Shaping a minibinder against a WapI family immunity protein

The binder covers a patch of a Methylophilaceae WapI family immunity protein where a helix runs beside a strand. Leucine, tryptophan and methionine offer nonpolar surface there, bordered by charged side chains.

Target: MKLAGHAFECEIDLSHTDSEGWMDATVKVKTHRFHGAYTCTIQKSEWLLLIETLKNLDLSVGKKTELKWWNMEENIYFKFKLSALGSLEIEYKFSPENSRVGPVLSGSFSADQSYIRTWESSALQEVGNAL

Starting binder, 94 residues: SSRSRGRREVPGLSPEGERLLREFEEADEKVRGLGAVAIADILADLVYDRLDGSPADLDSPESIRAQLVVQQSDDPAAQRFLALFRQAPIFARR

Backbone model:
């Protein structure tokens, strides 16, 4: 999956799902000044929840809306802030180890309503590749 | 007695599985106290179906919509409830 916006790029590549619904995820993030790469685990239902979150965000175009998504291990966090006029600000937090002393990359980037469907399609395609 | 809930220990549940189930039940009670009773019913029923060995679809559209609602809460109890729900296949092992 590729999630991109102004001066921001995140790539999350999933392995095939194990018998209990767990996938290994490779995360690559690129901001204006910082880069990161790490691996974590994501449950299949959490990824389906990301897709549902993006669908609900798209359906909310025209209204001020905030939706957030995170995986159980809290390695990846997004808050999608949609304005009534269709602008988006996305807050993010990447925590490879989810630890008080481990590295964390956090910030925000801008996009608009037209990006939502590209993110949703990319996330859906990743499920098809991980099966 | 207080020791007897009318239920015997289920053979094959690991000590970790028993601990995680107790933590899930604690989080479930707190989420219901926040007023999300109908949402908690949907998700908790799936966990208990797993414990009974019944088929349970954690990925159903109804389950995913319920999880979406819980995930929007900032309350630590809701976050813990959802994290434990996602571990149901592991702690329900016999």
């Amino acid at each position: 999956m590729k999630l991109a916006g102004h001066a921001f790029e995140c790539e999350i590549d999933l392995s095939h799902t194990d018998s209990e619904g767990w996938m290994d995820a490779t995360v690559k993030v690129k901001t204006h000044r910082f880069h990161g790469a790490y691996t974590c685990t994501i449950q299949k239902s959490e990824w389906l929840l990301l897709i549902e979150t993006l669908k609900n965000l798209d359906l909310s175009v025209g209204k001020k809306t905030e939706l957030k998504w995170w995986n159980m291990e809290e390695n990846i966090y997004f808050k999608f802030k949609l304005s009534a006029l269709g602008s988006l600000e996305i807050e993010y937090k990447f925590s490879p180890e989810n630890s008080r002393v481990g590295p964390v990359l956090s910030g925000s980037f801008s996009a608009d309503q037209s990006y939502i469907r590209t993110w949703e399609s990319s996330a859906l395609q990743e499920v098809g590749n991980a099966l | 007695s207080s020791r007897s809930r009318g239920r015997r220990e289920v053979p094959g549940l690991s000590p970790e599985g028993e601990r995680l189930l107790r933590e899930f039940e604690e989080a479930d009670e707190k989420v219901r106290g926040l007023g999300a009773v109908a949402i908690a019913d949907i998700l908790a029923d799936l966990v208990y179906d797993r414990l009974d060995g019944s088929p349970a679809d954690l990925d159903s559209p109804e389950s995913i919509r319920a999880q979406l609602v819980v995930q929007q809460s900032d309350d630590p109890a809701a976050q813990r409830f959802l994290a434990l729900f996602r571990q149901a296949p592991i702690f329900a092992r016999r």

All structures and effects on binding described here come from computation, not measurement. Each trial alters the parent sequence, meaning the best design so far. Substitutions are always in the binder, and the residues they contact belong to the target.

1. What follows from E to A at position 9 and Q to M at position 71? Loop residue E9 has no lasting contact; Q71, in helix 3, lies against L49, W69 and W70 and hydrogen-bonds to the W70 backbone. Result: Predicted binding is about the same, and the parent sequence stays. M71 keeps those neighbours without the hydrogen bond, suggesting that nonpolar contact can suffice here.

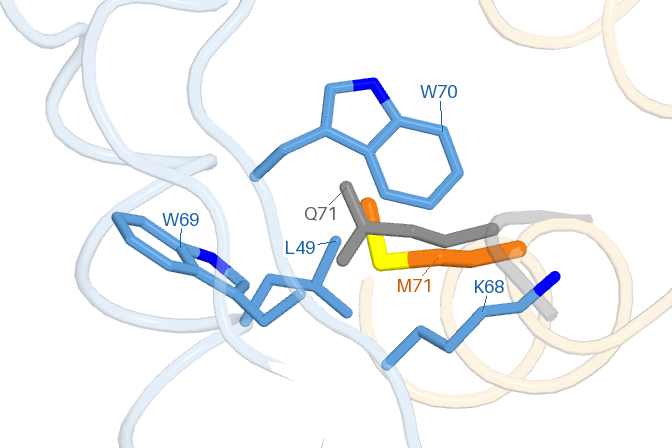
Q to M at position 71 near L49, W69 and W70, with the old side chain gray, the new orange and target residues blue. Throughout, dashed lines are the polar contacts of just the one model drawn; only those that persist from model to model count as bonds in the text.

2. What about R to K at position 65 with D to A at position 74? R65 in helix 3 grazes E52, while loop residue D74 forms a salt bridge with K68. Result: The pair is predicted to weaken binding greatly. The binder cannot be placed reliably; the lost charge pairing is a plausible cause, though neither substitution is tested alone.

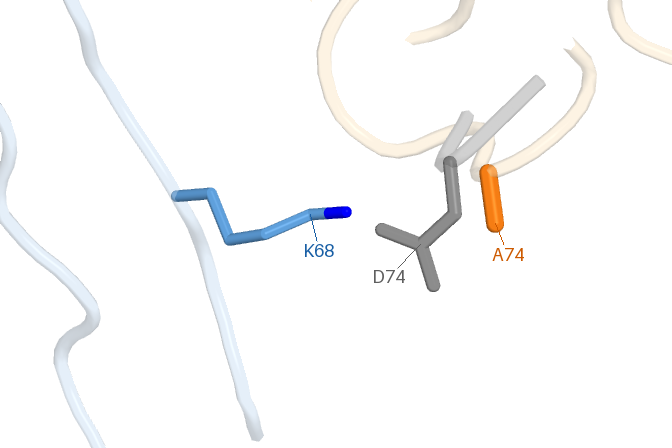
D to A at position 74, with target K68.

3. How do L to K at position 68 and Q to A at position 71 fare? In helix 3, L68 meets L49, E52 and N56, and Q71 meets L49, W69 and W70. Result: This is a far poorer predicted binder, with no dependable bound arrangement. Adding charge while removing bulk near target L49 may spoil the nonpolar centre.

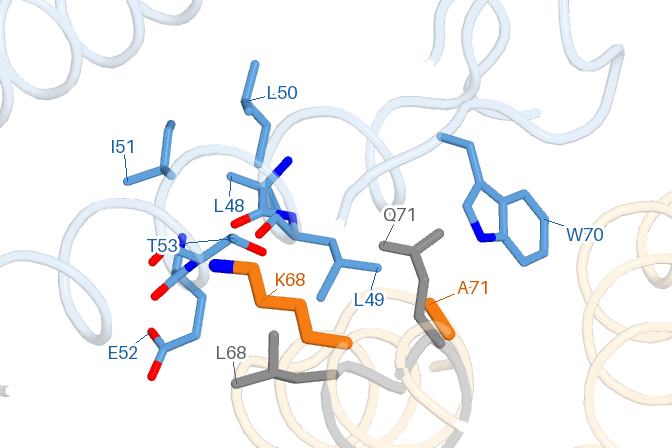
L to K at position 68 and Q to A at position 71, overlaid on the parent's pose near target L49, E52 and W70.

4. What if the same residues change by L to A at position 68 and Q to M at position 71? Both originally touch L49. Result: Predicted binding hardly changes, and neither is kept. A68 only brushes L49, E52 and N56, while M71 rests on W69 and W70. A small side chain at 68 seems tolerable, at least alongside methionine.

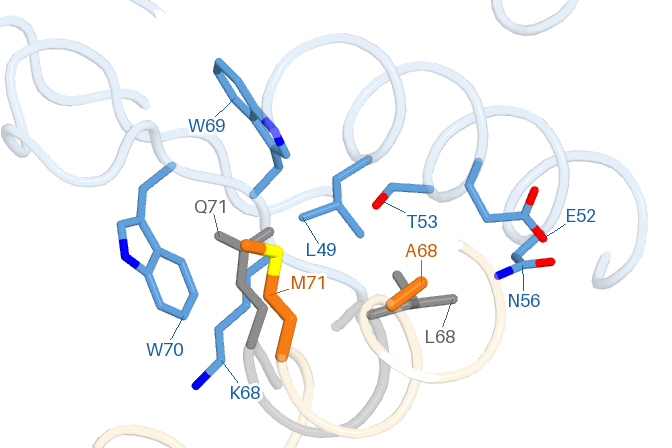
L to A at position 68 and Q to M at position 71, near target L49, E52, N56 and W70.

5. Does Q to M at position 67 matter? This helix 3 glutamine lies against L49. Result: It is predicted to weaken binding sharply. M67 still touches L49, but the binder shifts and its A83 leaves target M72. The local contacts do not explain so large a loss.

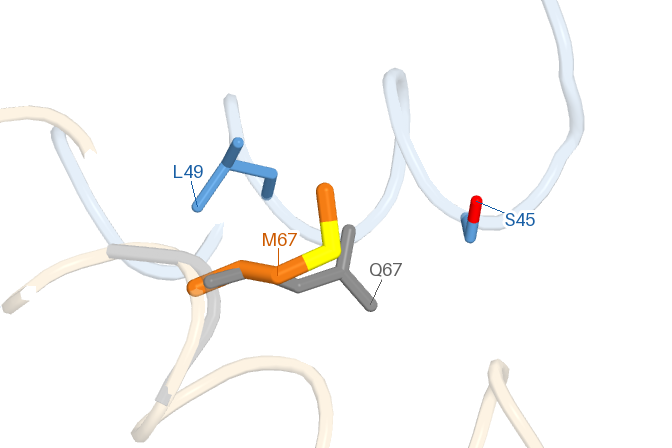
Q to M at position 67, with target S45 and L49.

6. What comes of L to F at position 68 with Q to M at position 71? L68 contacts L49, E52 and N56; Q71 contacts L49, W69 and W70. Result: The variant is a better predicted binder, and both substitutions enter the parent sequence. F68 spans E52, T53, N56 and L67, and M71 adds K68. Trial 4 differs only at 68, which points to the ring, probably because it reaches from the target's helix to its strand.

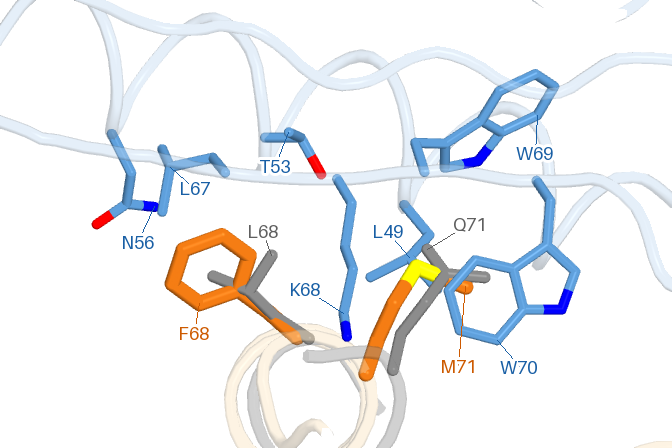
L to F at position 68 and Q to M at position 71, near target T53, N56, L67 and W70.

7. What does D to S at position 59 do? In the new parent sequence, this loop aspartate sits against S45 and L48. Result: Predicted binding is essentially level, so D59 stays. Serine only skims K44, S45 and L48, suggesting that the negative charge is dispensable.

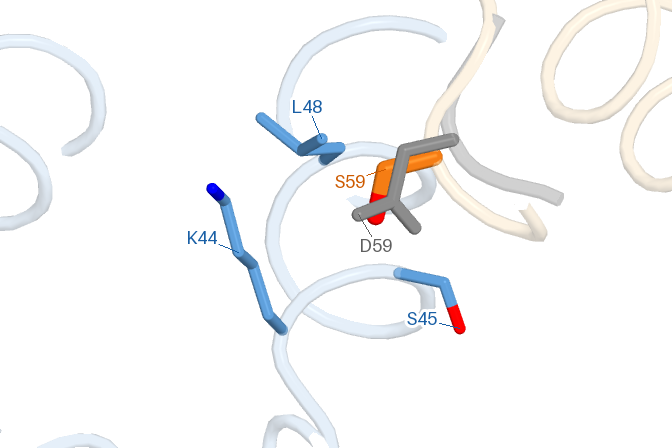
D to S at position 59, with target K44, S45 and L48.

8. How does Q to M at position 72 fare? Q72, in helix 3, touches L67 and hydrogen-bonds to the K68 backbone. Result: A much poorer predicted binder emerges, its placement uncertain. Methionine lacks glutamine's amide, so a bond that aligns the binder with the target's strand is probably lost.

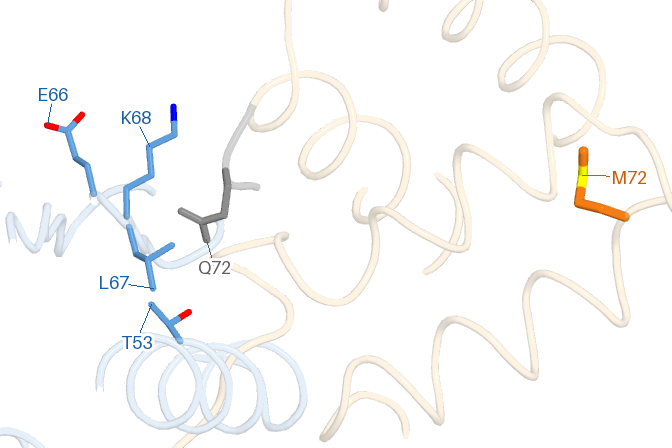
Q to M at position 72, overlaid on the parent's pose near target L67 and K68.

9. What about D to E at position 59 with R to F at position 86? D59 meets S45 and L48; R86, in helix 4, contacts E46 and M72 and hydrogen-bonds to the W70 backbone. Result: Together they are predicted to weaken binding greatly. E59 gains a salt bridge with K44, but F86 keeps only M72, and the binder moves, parting its R93 from target E20. Losing arginine's polar contacts may outweigh the gain.

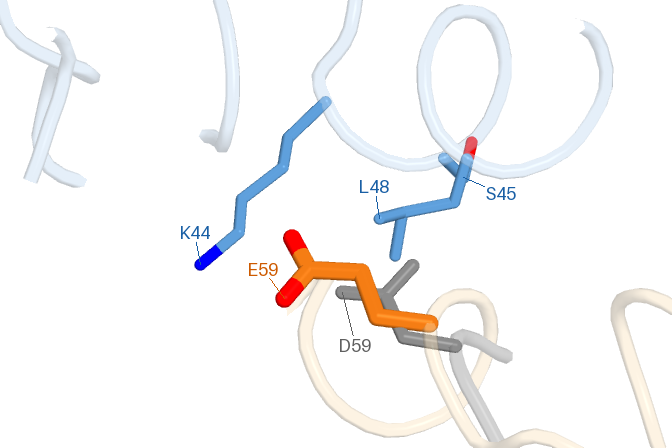
D to E at position 59, with target K44, S45 and L48.

10. What happens with I to M at position 64? This helix 3 isoleucine nestles among S45, L48, L49 and E52. Result: Binding is predicted to weaken severely. M64 reaches only the leucines, so a flexible, unbranched chain seems to fill this spot less well.

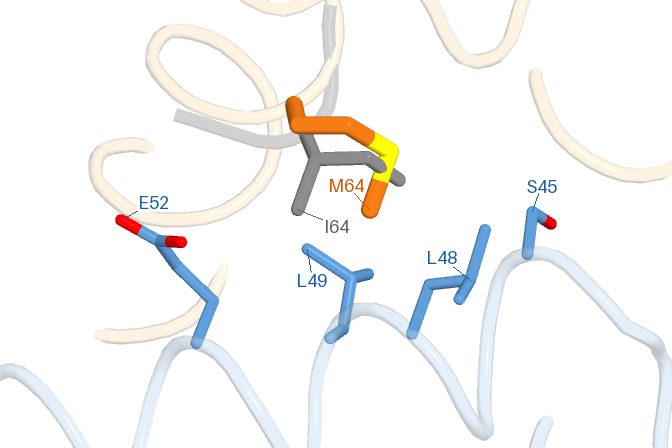
I to M at position 64, with target S45, L48, L49 and E52.

11. What follows from F to A at position 68 and R to P at position 86? F68 covers E52, T53, N56 and L67; R86 engages E46, M72 and the W70 backbone. Result: The predicted binder is far poorer and has no reliable placement. Alanine removes the ring but was tolerated in trial 4, so proline probably adds damage by removing arginine's contacts and distorting helix 4.

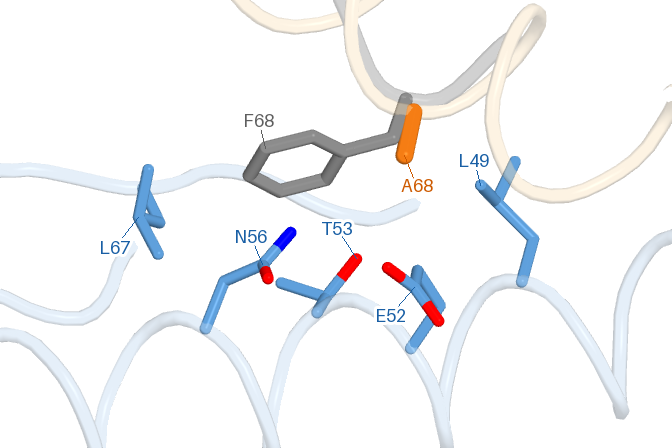
F to A at position 68, near target E52, T53, N56 and L67.

12. How does D to W at position 59 play out? The aspartate borders S45 and L48. Result: It is predicted to weaken binding. W59 adds G21, K44 and a hydrogen bond to Q43, yet the binder shifts, separating its I64 from target L49 and its R93 from target E20. The bulky ring may gain contacts at the expense of overall fit.

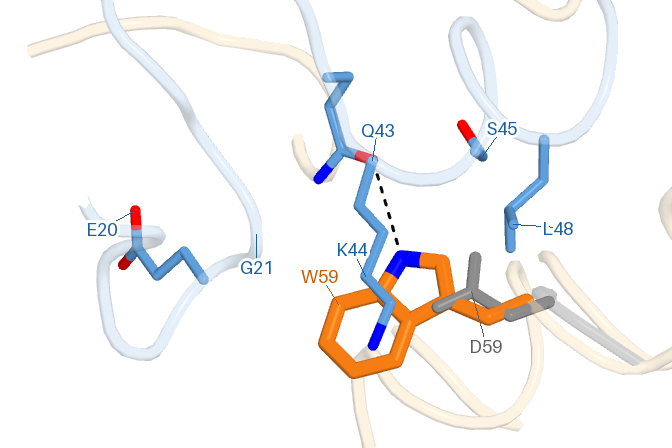
D to W at position 59, near target G21, Q43, K44, S45 and L48.

13. Does I to L at position 64 make a difference? I64 touches S45, L48, L49 and E52. Result: Leucine gives a poorer predicted binder, though less drastically than methionine. It too keeps only L48 and L49, suggesting that isoleucine's branch close to the backbone matters.

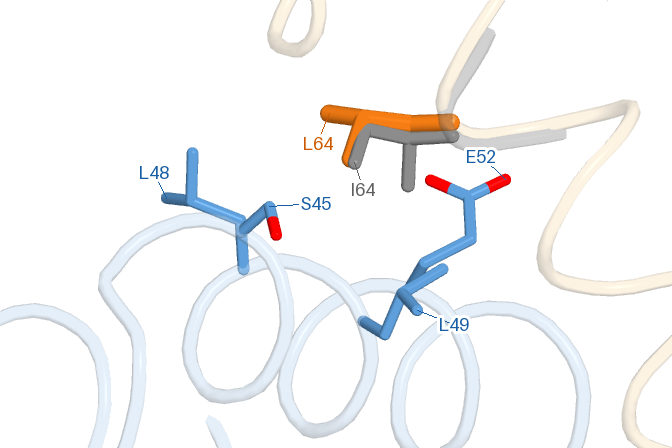
I to L at position 64, with target S45, L48, L49 and E52.

14. What does G to N at position 12 do? This loop glycine makes no persistent contact with the target. Result: The substitution is predicted to strengthen binding and joins the parent sequence. N12 makes none either, so the contacts leave the gain unexplained.

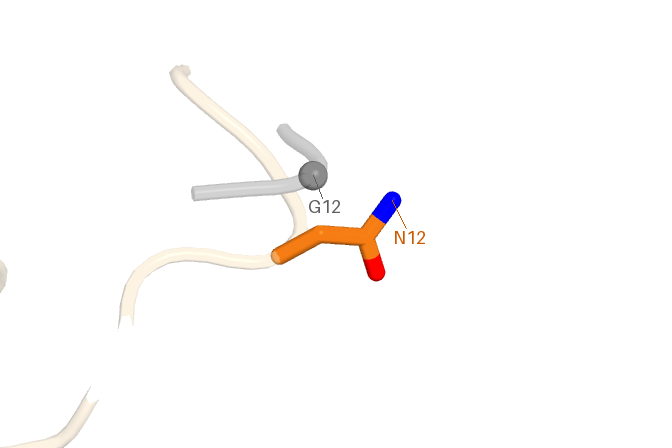
G to N at position 12, with no target residue near enough to draw.

15. What about M to E at position 71 with L to I at position 82? M71 lies against L49, K68, W69 and W70; L82, in helix 4, grazes W70. Result: They are predicted to weaken binding greatly, leaving the binder's position unresolved. Burying a carboxylate among nonpolar groups is a likely cost, although I82 may contribute.

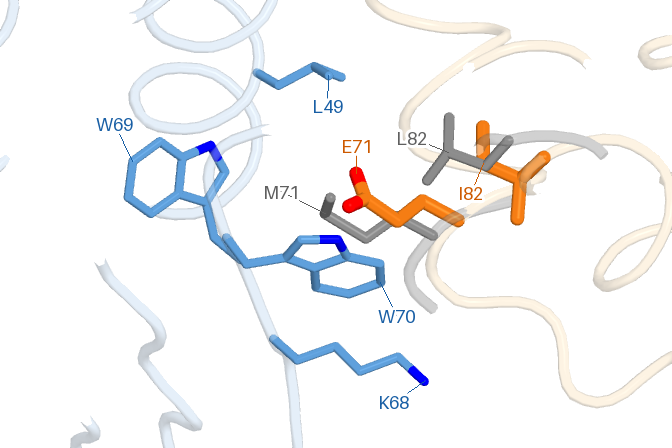
M to E at position 71 and L to I at position 82, with target L49, K68, W69 and W70.

16. How do R to L at position 65 and R to Y at position 86 fare? R65 now pairs with E52 and hydrogen-bonds to N56; R86 pairs with E46, touches M72 and bonds to the W70 backbone. Result: This is a much poorer predicted binder, and it sits differently. L65 just brushes E52, and Y86 retains only M72. The target's glutamates plausibly favor positive partners, though the two effects cannot be separated.

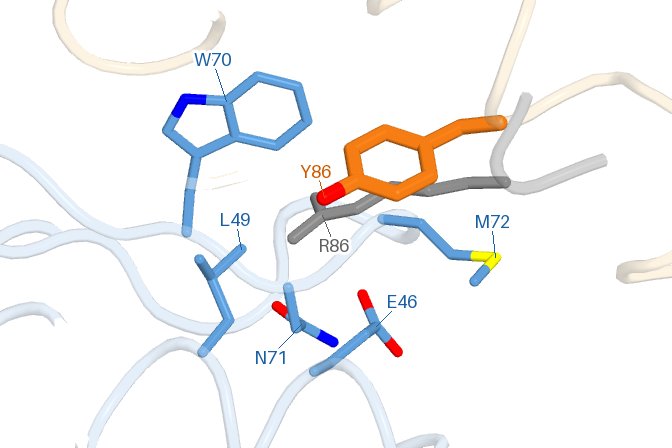
R to Y at position 86, near target E46, W70 and M72.

17. What comes of Q to F at position 67? The glutamine rests on L49. Result: Phenylalanine is predicted to weaken binding sharply. It still meets L49, but binder R86 trades target E46 for target E74, and binder R93 loses target E20. As with methionine, a larger nonpolar group here may disturb contacts elsewhere.

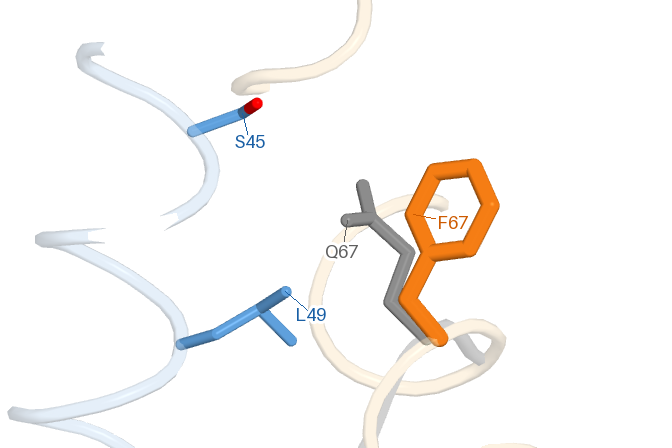
Q to F at position 67, with target S45 and L49.

18. What happens with Q to D at position 72 and R to M at position 93? Q72 touches L67 and bonds to the K68 backbone; loop residue R93 forms a salt bridge with E20. Result: The variant is a far poorer predicted binder, with no trustworthy arrangement on the target. Aspartate may be unable to reproduce glutamine's hydrogen bond, and methionine cannot form the salt bridge.

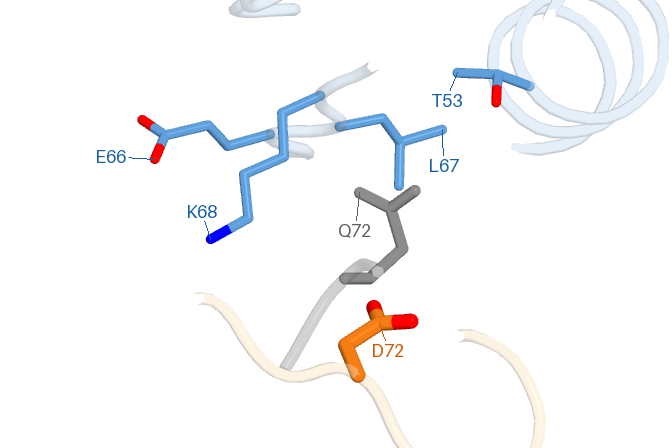
Q to D at position 72, overlaid on the parent's pose near target L67 and K68.

19. What follows from D to T at position 59 and P to V at position 89? D59 now contacts K44, S45 and L48, with a salt bridge to K44 and a hydrogen bond to the S45 backbone; P89, in helix 4, has no lasting contact. Result: The pair is predicted to strengthen binding, and both are kept. T59 retains its neighbours without those bonds, and V89 reaches M72. Binder F68 gains L49 and binder R86 bonds to the N71 backbone, while the salt bridges to target E46 and E20 disappear. Valine may add nonpolar contact and steady the helix, but neither substitution can be credited alone.

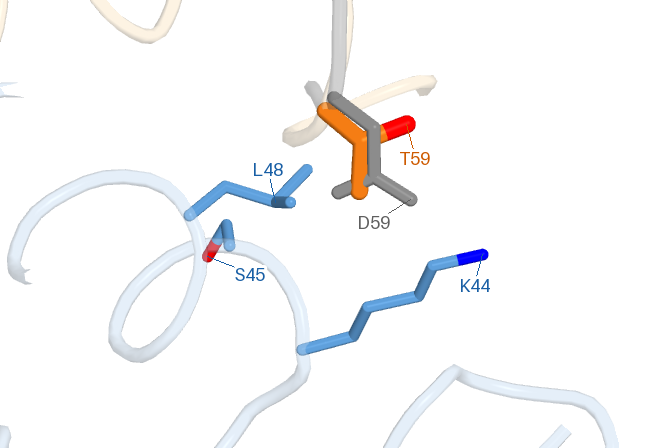
D to T at position 59, with target K44, S45 and L48.

The best design is that of trial 19, a far better predicted binder than the start, with a confidently modelled interface. It carries N12, T59, F68, M71 and V89.

Final binder: SSRSRGRREVPNLSPEGERLLREFEEADEKVRGLGAVAIADILADLVYDRLDGSPADLTSPESIRAQFVVMQSDDPAAQRFLALFRQAVIFARR

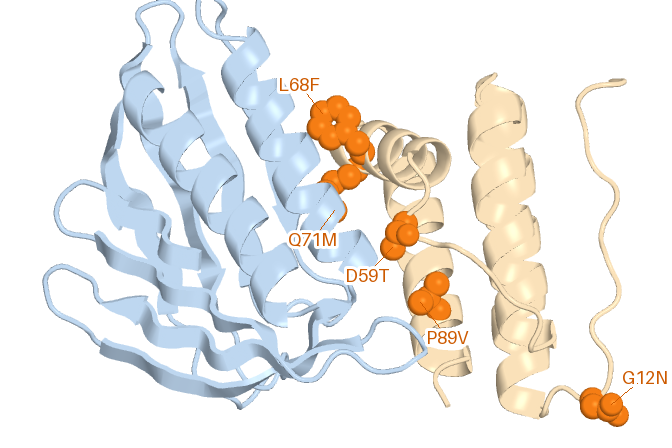
The final complex, with the target pale blue, the binder pale orange and side chains that differ from the start as orange spheres.

Against this target, the predictions favor an interface built on binder helix 3: isoleucine at 64 against the target's helix, an aromatic ring at 68 reaching L67, and an uncharged chain such as methionine at 71 beside W69 and W70. They also favor polar binder residues around that core: glutamine at 67, glutamine at 72 for the K68 backbone, and probably aspartate at 74 for the K68 charge and arginine at 86 for the W70 backbone. At the edges, a compact residue suits binder position 59, and valine at 89 joins binder I90 over target M72. Asparagine at 12 is favored for no evident reason.

The predictions argue against tryptophan at 59, leucine or methionine at 64, large nonpolar residues at 67 and loss of the amide at 72. Less certainly, since these come only in paired substitutions, they disfavor charge at 68 or 71 and replacement of the arginine at 86.